The target is a PTS EIIB type-2 domain-containing protein from Bacillota.

Target sequence: MAQKRILCACGTGIATSTVVANKVRQLCKDNGIDATVDTCKVTEAAQRAVAIKADLIVGSTQVPGDTKGIPIVIGMAFLSGLKLPETKEKILEILKK

Starting nanobody, numbered sequentially along the chain: QVQLVESGGGLVQAGGSLRLSCVVSGSYSADYLFGWYRQAPGKQRELVAAINHDGNTDYVDSVKGRFTISKDNAKKTVYLQMNSLKPEDTADYFCNLREFGPRMKEVWGQGTQVTVSS

Predicted complex (target, then binder):
């Protein structure tokens, strides 16, 4: 069964990226999705995501470079709480296809 | 110890503009989220706009396109530019800081009142 690969793209905040990555891991676990969740700097996200054939990038609204159509979801919801249920649903729709 | 002091509230006619300021004193984490919350009489406090340490922003749908959150790191000040104000924007507006780390810390300002008349 194919394991999903998720890349969380952060700016400069190590504690913030850890919070987002852990919440994404828990979302996957709670929904029976076998996933790896890695973090990287937002400036490396496109190259890294393409290299690992990521199923999803969770990050800022602007990921520089060509992501080759890999879906991007805004991770800010995990920090702010704004539109969090909608963000979780979007992630699950992406990962279950 | 971090303190937040809001200013810029007042009475304004519908369609008008106001700029709120939140001056931050003290030292805080490099990993943070600033927020502007509002609370109308009889309602729960709601997040209106947020900005993190990387400059990423988020807005509640009802203010999107009308309000802009920004920060000036040199002045240690967070702003909320409020345009096209409506009577339903009437509320007490509060600045909030969340610091991320081994233990999340949260600090609130005292608030500034915004009243939008029709």
């Amino acid at each position: 069964m194919a394991q999903k690969r998720i890349l969380c793209a952060c700016g400069t905040g190590i504690a913030t990226s850890t919070v987002v990555a852990n919440k994404v891991r828990q979302l996957c676990k709670d929904n029976g999705i076998d996933a790896t969740v890695d973090t990287c700097k937002v400036t490396e996200a496109a190259q890294r995501a393409v290299a690992i054939k990521a199923d999803l990038i969770v990050g800022s609204t602007q990921v520089p470079g060509d992501t080759k159509g890999i879906p991007i979801v805004i991770g800010m919801a995990f920090l702010s709480g704004l539109k969090l249920p909608e963000t979780k649903e979007k992630i699950l729709e992406i990962l279950k296809k | 110890q971090v303190q937040l002091v809001e200013s810029g509230g007042g009475l304004v006619q519908a369609g008008g503009s106001l700029r709120l300021s939140c001056v931050v004193s003290g030292s805080y984490s490099a990993d943070y989220l600033f927020g502007w919350y509002r609370q109308a009489p009889g309602k729960q406090r709601e997040l209106v706009a947020a900005i993190n340490h990387d400059g990423n922003t988020d807005y509640v749908d009802s203010v999107k396109g009308r309000f802009t959150i920004s920060k000036d790191n040199a002045k240690k000040t967070v702003y909320l530019q409020m345009n096209s104000l409506k009577p339903e924007d009437t509320a007490d507006y509060f600045c909030n800081l969340r610091e991320f780390g081994p233990r999340m810390k949260e600090v609130w300002g005292q608030g500034t009142q915004v009243t939008v008349s029709s």

All structures and changes in binding described here come from computation, not measurement.

The first step, p.Asp31Glu in CDR1, is predicted to stabilize the complex. The binder's Asp31 rests against target Gly13 and Ala15 and hydrogen bonds to Thr16 and the backbone of Ile14 and Ala15. Glu31 keeps the packing and the Thr16 bond, while its backbone partners become Ala15 and Thr16. The start of a helix exposes NH groups that suit a carboxylate, and the longer side chain may reach them more comfortably. Although binder Asp54 loses its bond to the target's Gly11 backbone, this design becomes the reference.

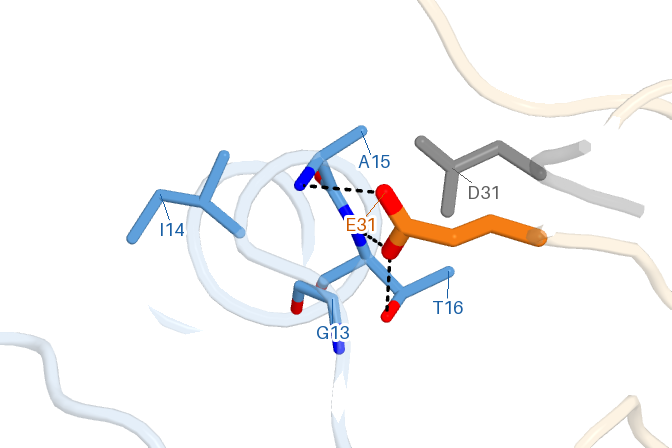
Position 31 with p.Asp31Glu near target Gly13, Ile14, Ala15 and Thr16, with the old side chain gray, the new one orange and target residues blue. Here and below, any dashes link polar atoms that lie close in one sampled model; the text counts only contacts that most of the models share.

Next comes p.Asp54Tyr + p.Phe100Val, which is predicted to destabilize the complex. In CDR2, Asp54 hydrogen bonds to target Thr12, including its backbone; Tyr54 instead bonds to the Gly11 and Gly13 backbone and lies against Gly11 and Ser60. In CDR3, Phe100 spans target Thr16 and Leu79, whereas the smaller valine meets Ala15, Thr16 and Val19 but misses Leu79. Binder His53 gains a bond to target Thr16. Either substitution could outweigh the new contacts, and neither is kept.

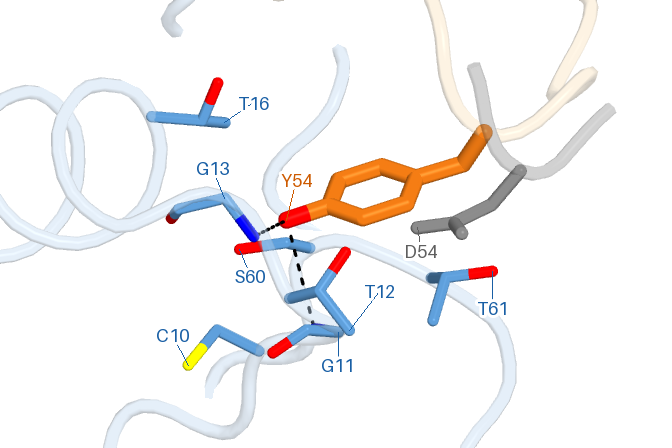
The p.Asp54Tyr substitution beside target Cys10 to Gly13, Thr16, Ser60 and Thr61.

With p.Glu31Leu + p.Leu33Thr, both in CDR1, the prediction is a strongly destabilized complex. No reliable binding geometry emerges, so there are no new contacts to read. Leucine cannot accept the hydrogen bonds Glu31 receives from the target helix, and threonine offers less nonpolar surface than Leu33 presents to target Ser80. Both are plausible costs.

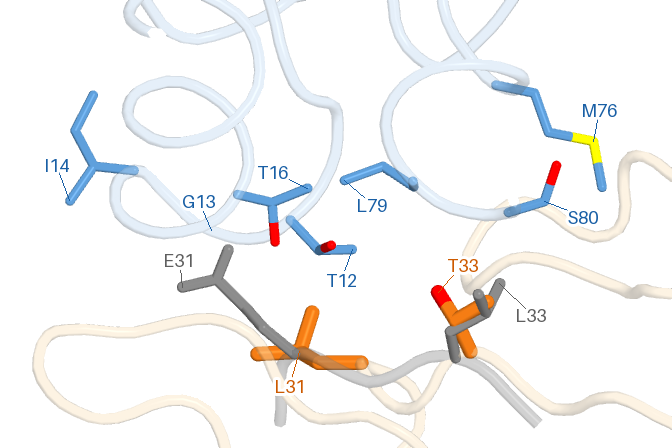
The p.Glu31Leu + p.Leu33Thr pair with target Thr12 to Ile14, Thr16, Met76, Leu79 and Ser80.

The pair p.His53Ser + p.Arg103Glu leaves predicted stability about where it was. His53 in CDR2 leans on target Thr16, while the short serine only grazes Thr12, and binder Leu33 picks up target Met76. CDR3 position 103 has no lasting contact with either charge. The histidine seems dispensable in this combination, but the reference stays.

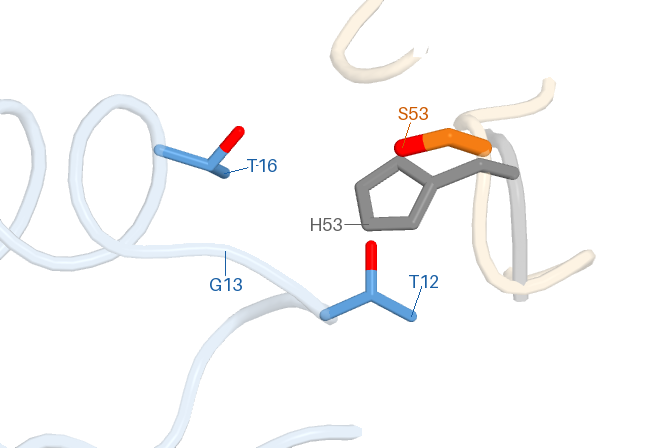
The p.His53Ser substitution near target Thr12, Gly13 and Thr16.

On its own, p.Gly101Leu in CDR3 is predicted to destabilize the complex and is dropped. Glycine just brushes target Ala15, and leucine settles against it. That added contact does not explain the loss, so the cause may lie in how the loop accommodates this particular side chain.

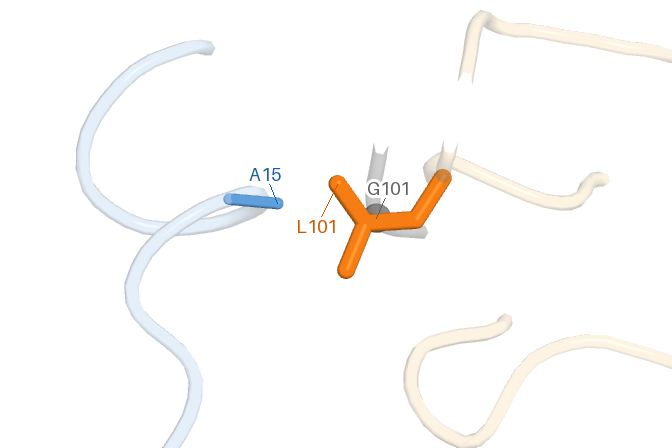
The p.Gly101Leu substitution next to target Ala15.

For p.Glu31Tyr + p.Asp58Ile, a large destabilization is predicted, and the binder has no dependable placement. Tyrosine replaces the carboxylate at the target helix with a bulky, neutral ring. Isoleucine cannot make the hydrogen bond to target Ser80 that CDR2's Asp58 forms while resting on Met76 and Leu82. The two effects cannot be separated.

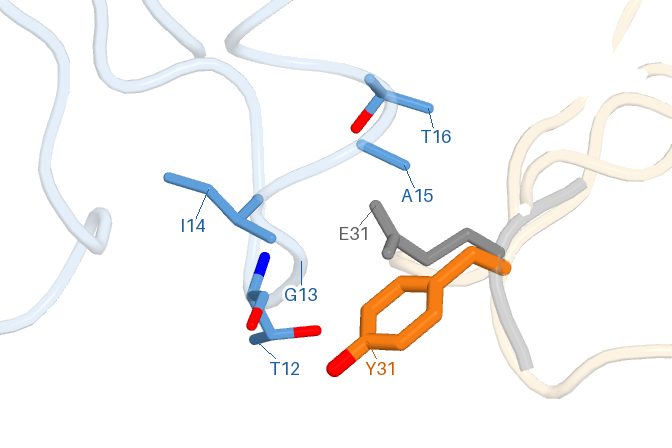
The p.Glu31Tyr variant overlaid on the reference pose, with target Thr12 to Thr16.

The single substitution p.Asp54Ser is predicted to destabilize the complex. Serine only skims target Gly11 and Thr12, giving up the aspartate's hydrogen bonds to Thr12, and a new contact between binder Leu33 and target Met76 does not compensate. In this reference, the carboxylate appears to hold the target loop in a way a short hydroxyl cannot, so Asp54 stays.

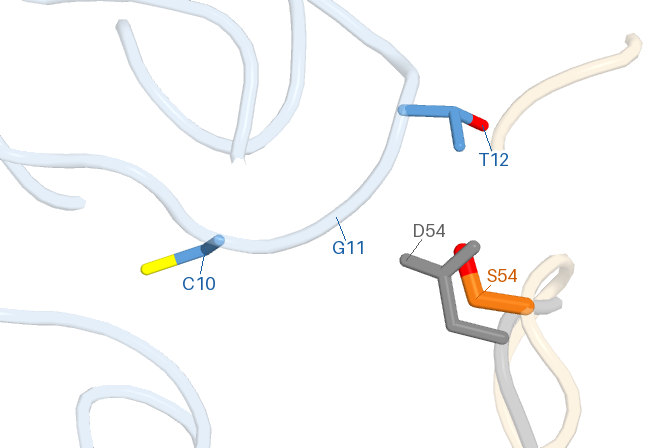
The p.Asp54Ser substitution beside target Cys10, Gly11 and Thr12.

Introducing p.Asp58Trp + p.Phe100Tyr is predicted to destabilize the complex severely. The model finds no convincing pose. Tryptophan may be too large for the space Asp58 occupies by target Met76, Ser80 and Leu82, while tyrosine adds a polar hydroxyl to the ring that meets target Thr16 and Leu79. Either could be responsible.

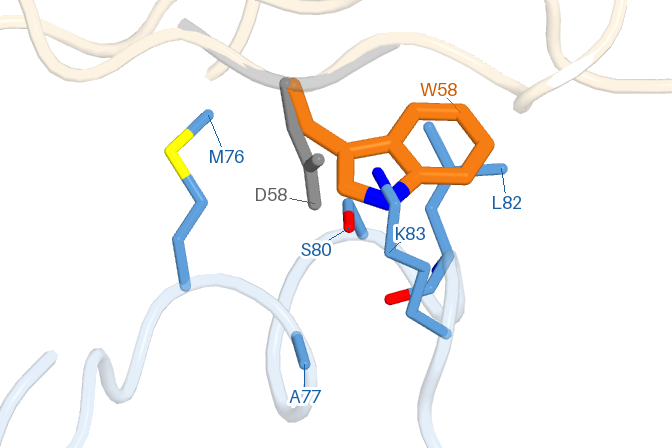
The p.Asp58Trp variant superimposed on the reference pose, with target Met76, Ala77, Ser80, Leu82 and Lys83.

After p.Arg98Lys in CDR3, predicted stability is essentially unchanged. Arg98 donates a hydrogen bond to the backbone of target Leu79, whereas lysine keeps the charge but makes no persistent contact. That bond probably contributes little, though with nothing gained the arginine remains.

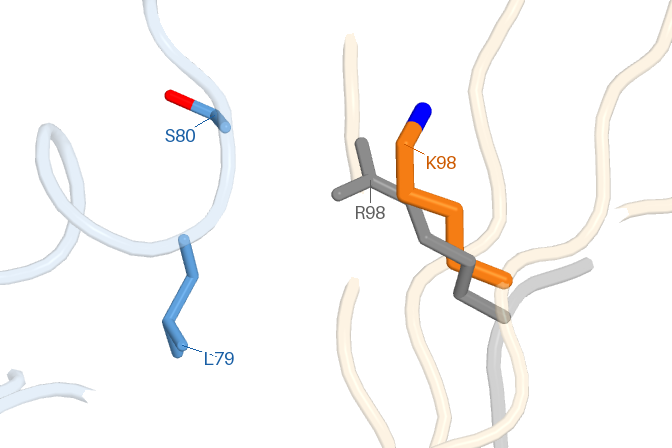
The p.Arg98Lys substitution near target Leu79 and Ser80.

The step p.Leu33Ile + p.Asp54Tyr is predicted to destabilize the complex. Ile33 reaches target Leu79 as well as Ser80. Tyr54 bonds to the target's Gly11 and Thr12 backbone and covers Gly11, Ser60 and Thr61, but lacks the aspartate's bond to the Thr12 side chain. Elsewhere, binder Glu31 adds packing on target Thr16, while binder Asp58 loses target Met76 and Ser80. The new surface may come at the price of a poorer fit along CDR2, and the pair is discarded.

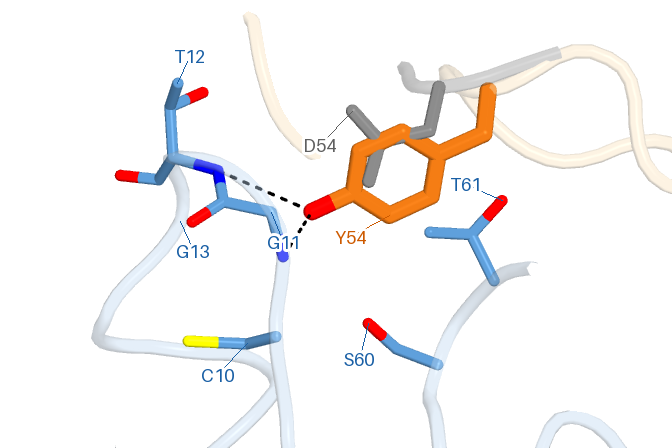
The p.Asp54Tyr substitution among target Cys10 to Gly13, Ser60 and Thr61.

Combining p.Tyr59Asp + p.Phe100Leu gives a predicted destabilization. Tyr59 in CDR2 hardly meets target Leu82, and Asp59 forms a backbone hydrogen bond with target Lys83. Binder Asn56 also gains packing and a bond with target Thr61. Leu100, however, retains target Thr16 and loses Leu79, as valine did. This suggests that the ring's reach matters, although removing Tyr59 may have its own cost.

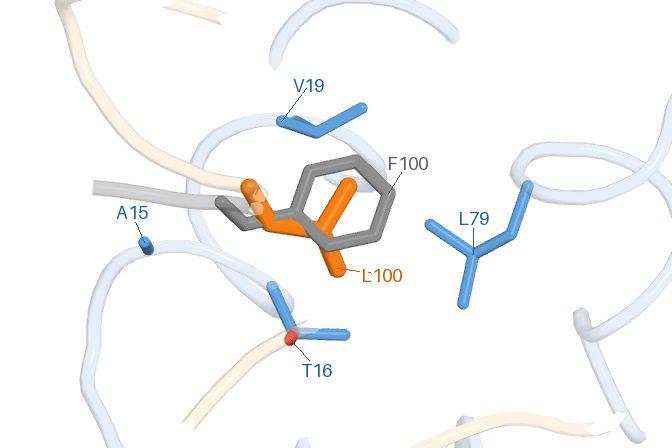
The p.Phe100Leu substitution with target Ala15, Thr16, Val19 and Leu79.

Within CDR2, p.Asn52Leu + p.Asn56Ala is predicted to stabilize the complex. Asn52 sits against target Met76, whereas Leu52 lies against Leu79. Position 56 stays peripheral, brushing target Ser60 and Met76 as asparagine and Thr61 and Met76 as alanine. Removing polar amides beside a greasy patch could make it easier to bury, though neither substitution is tested alone. Binder Asp54 loses its bond to target Thr12, yet the pair is carried forward as the new reference.

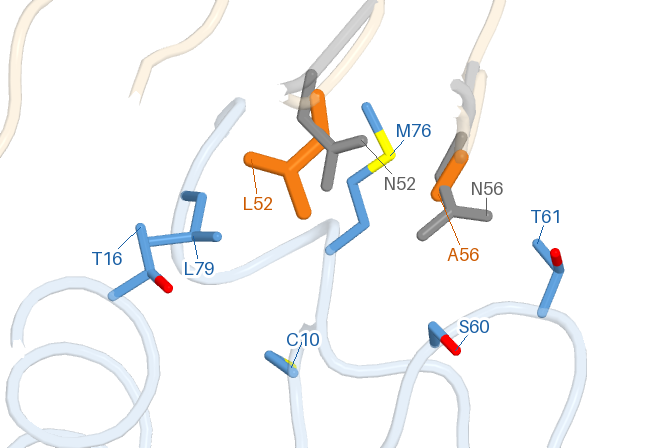
The p.Asn52Leu + p.Asn56Ala pair with target Cys10, Thr16, Ser60, Thr61, Met76 and Leu79.

Against this reference, p.Gly101Lys makes no appreciable difference to predicted stability. Lysine rests on target Ala15, which glycine scarcely reaches. Its flexible chain may fit more easily than branched leucine, although the two are tried in different backgrounds. Neither benefits overall from touching Ala15, and glycine stays.

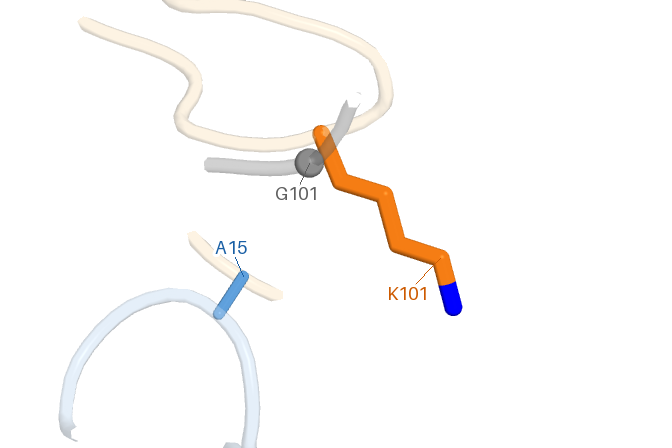
The p.Gly101Lys substitution next to target Ala15.

The combination p.Asp54Tyr + p.Asp58Ser is predicted to neither stabilize nor destabilize the complex noticeably. Asp54 now only grazes target Gly11 and Ser60, while Tyr54 contacts Thr12 and Thr61 and bonds to the Ser60 backbone. Ser58 keeps target Met76 but loses Leu82. Binder Leu52 gains target Met76, and binder His53 gains packing and a backbone bond at target Thr12. Tyrosine may be tolerated because Asp54 has already lost its Thr12 bonds, or gains and losses may cancel. The reference is unchanged.

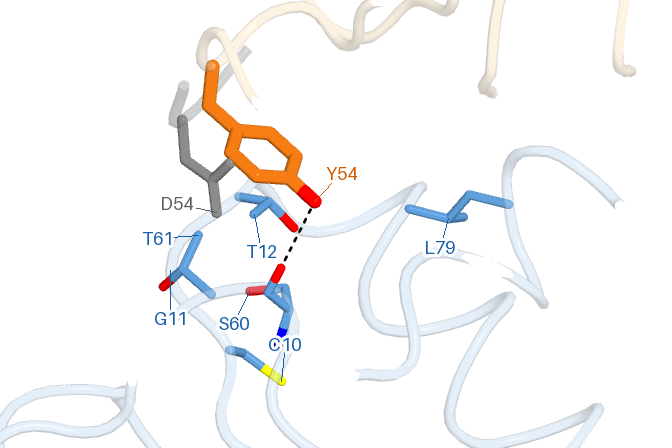
The p.Asp54Tyr substitution near target Cys10 to Thr12, Ser60, Thr61 and Leu79.

With p.Ser29Ala + p.Met104Ile, the complex is predicted to be stabilized, and this design becomes the reference. CDR1 position 29 makes no sustained target contact before or after. In CDR3, Met104 has none either, and Ile104 only just reaches target Val19. So light a touch hardly explains the gain, which might instead reflect the shape of the binder's loops.

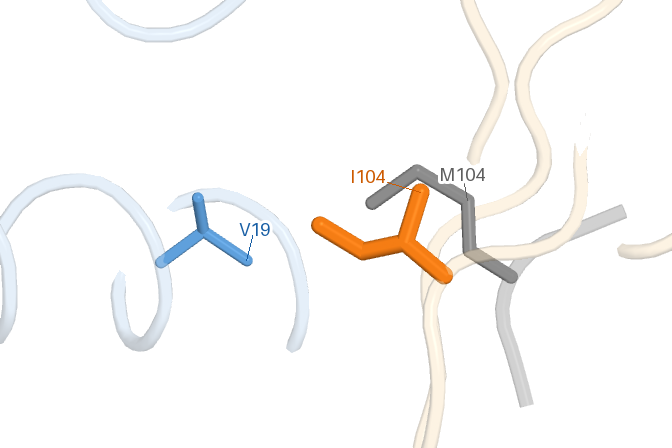
The p.Met104Ile substitution near target Val19.

Then p.Asp54Pro + p.Ala56Pro is predicted to destabilize the complex markedly. In the current reference both residues lie against target Thr61; Pro54 moves to Gly11 and Pro56 to Met76. Binder Glu31 also loses its bond to the target's Ile14 backbone, and binder His53 leaves target Thr16. Proline restricts the backbone and lacks an amide hydrogen, so the pair probably distorts the CDR2 turn and unsettles its neighbors.

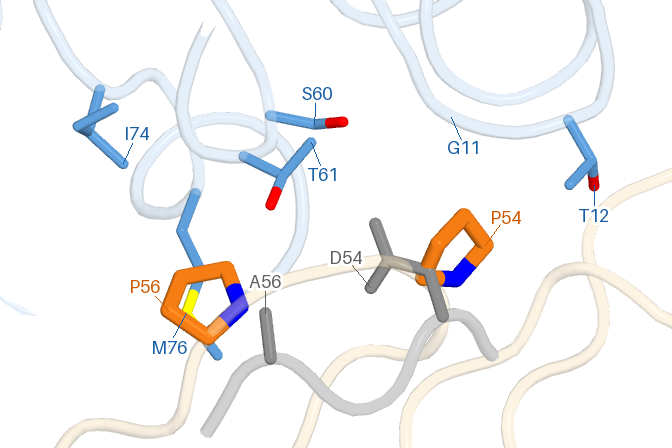
The p.Asp54Pro + p.Ala56Pro pair with target Gly11, Thr12, Ser60, Thr61, Ile74 and Met76.

By itself, p.Phe100Gly is predicted to destabilize the complex sharply, leaving no trustworthy pose. Glycine removes the ring that bridges target Thr16 and Leu79, and it may loosen CDR3 too. With no accompanying substitution, this is the clearest evidence that Phe100 supports the modelled interface.

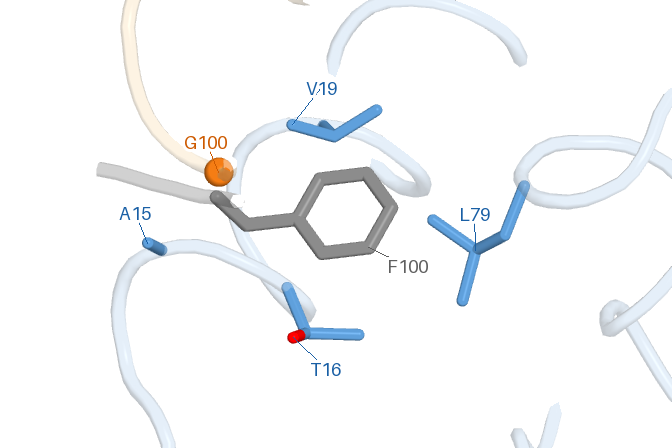
The p.Phe100Gly substitution with target Ala15, Thr16, Val19 and Leu79.

For p.Glu31Arg + p.Asp54Gly, the predicted result is a much less stable complex. Glu31 hydrogen bonds to target Thr16 and the backbone of Ile14, Ala15 and Thr16, whereas Arg31 merely brushes Ala15 and Thr16. Gly54 gives up target Thr61 and only skims Thr12. Binder His53 loses target Thr16, and new contacts from binder Leu52 and Phe100, to target Met76 and Val19 respectively, do not compensate. A positive hydrogen bond donor is a poor match for the start of a helix, though the glycine may share the blame.

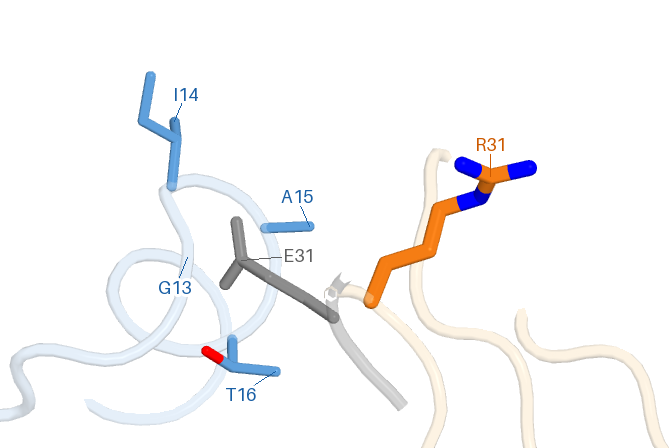
The p.Glu31Arg substitution beside target Gly13, Ile14, Ala15 and Thr16.

The best design overall therefore carries p.Ser29Ala + p.Asp31Glu + p.Asn52Leu + p.Asn56Ala + p.Met104Ile. It is predicted to form a far more stable complex than the starting nanobody, with moderate confidence in the modelled interface.

Final sequence: QVQLVESGGGLVQAGGSLRLSCVVSGSYAAEYLFGWYRQAPGKQRELVAAILHDGATDYVDSVKGRFTISKDNAKKTVYLQMNSLKPEDTADYFCNLREFGPRIKEVWGQGTQVTVSS

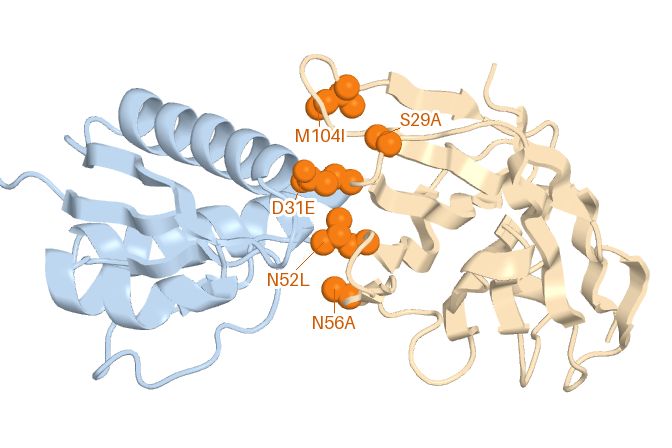
The whole final complex, with the target pale blue, the binder pale orange and side chains that differ from the start as orange spheres.

For this target, the predictions favor a carboxylate at binder position 31, preferably glutamate, facing the backbone of target Ile14 to Thr16. They also favor phenylalanine at 100, spanning target Thr16 and Leu79. Binder Leu52 adds nonpolar contact with target Leu79 and is favored together with a small alanine at 56. Alanine at 29 and isoleucine at 104 help as a pair, for reasons the contacts leave unclear.

Around this core, binder Leu33 and framework Leu47 meet target Ser80, while binder Asp58 and framework Val60 meet target Leu82. Framework Asp61 forms a salt bridge with target Lys83, which also lies near the like-charged binder Lys64, but none of these framework positions is varied. Aspartate remains the best-supported choice at binder position 54, whereas 53, 98 and 103 tolerate the replacements tried.

The predictions argue against shrinking Phe100 or placing leucine at 101. They also disfavor nonpolar, aromatic or positive residues at 31, isoleucine or tryptophan at 58, and prolines in the CDR2 turn, although those warnings all come from paired substitutions. Extra contact alone is a poor guide, and the favored designs keep both the acidic grip on the target helix and the nonpolar packing on its Leu79.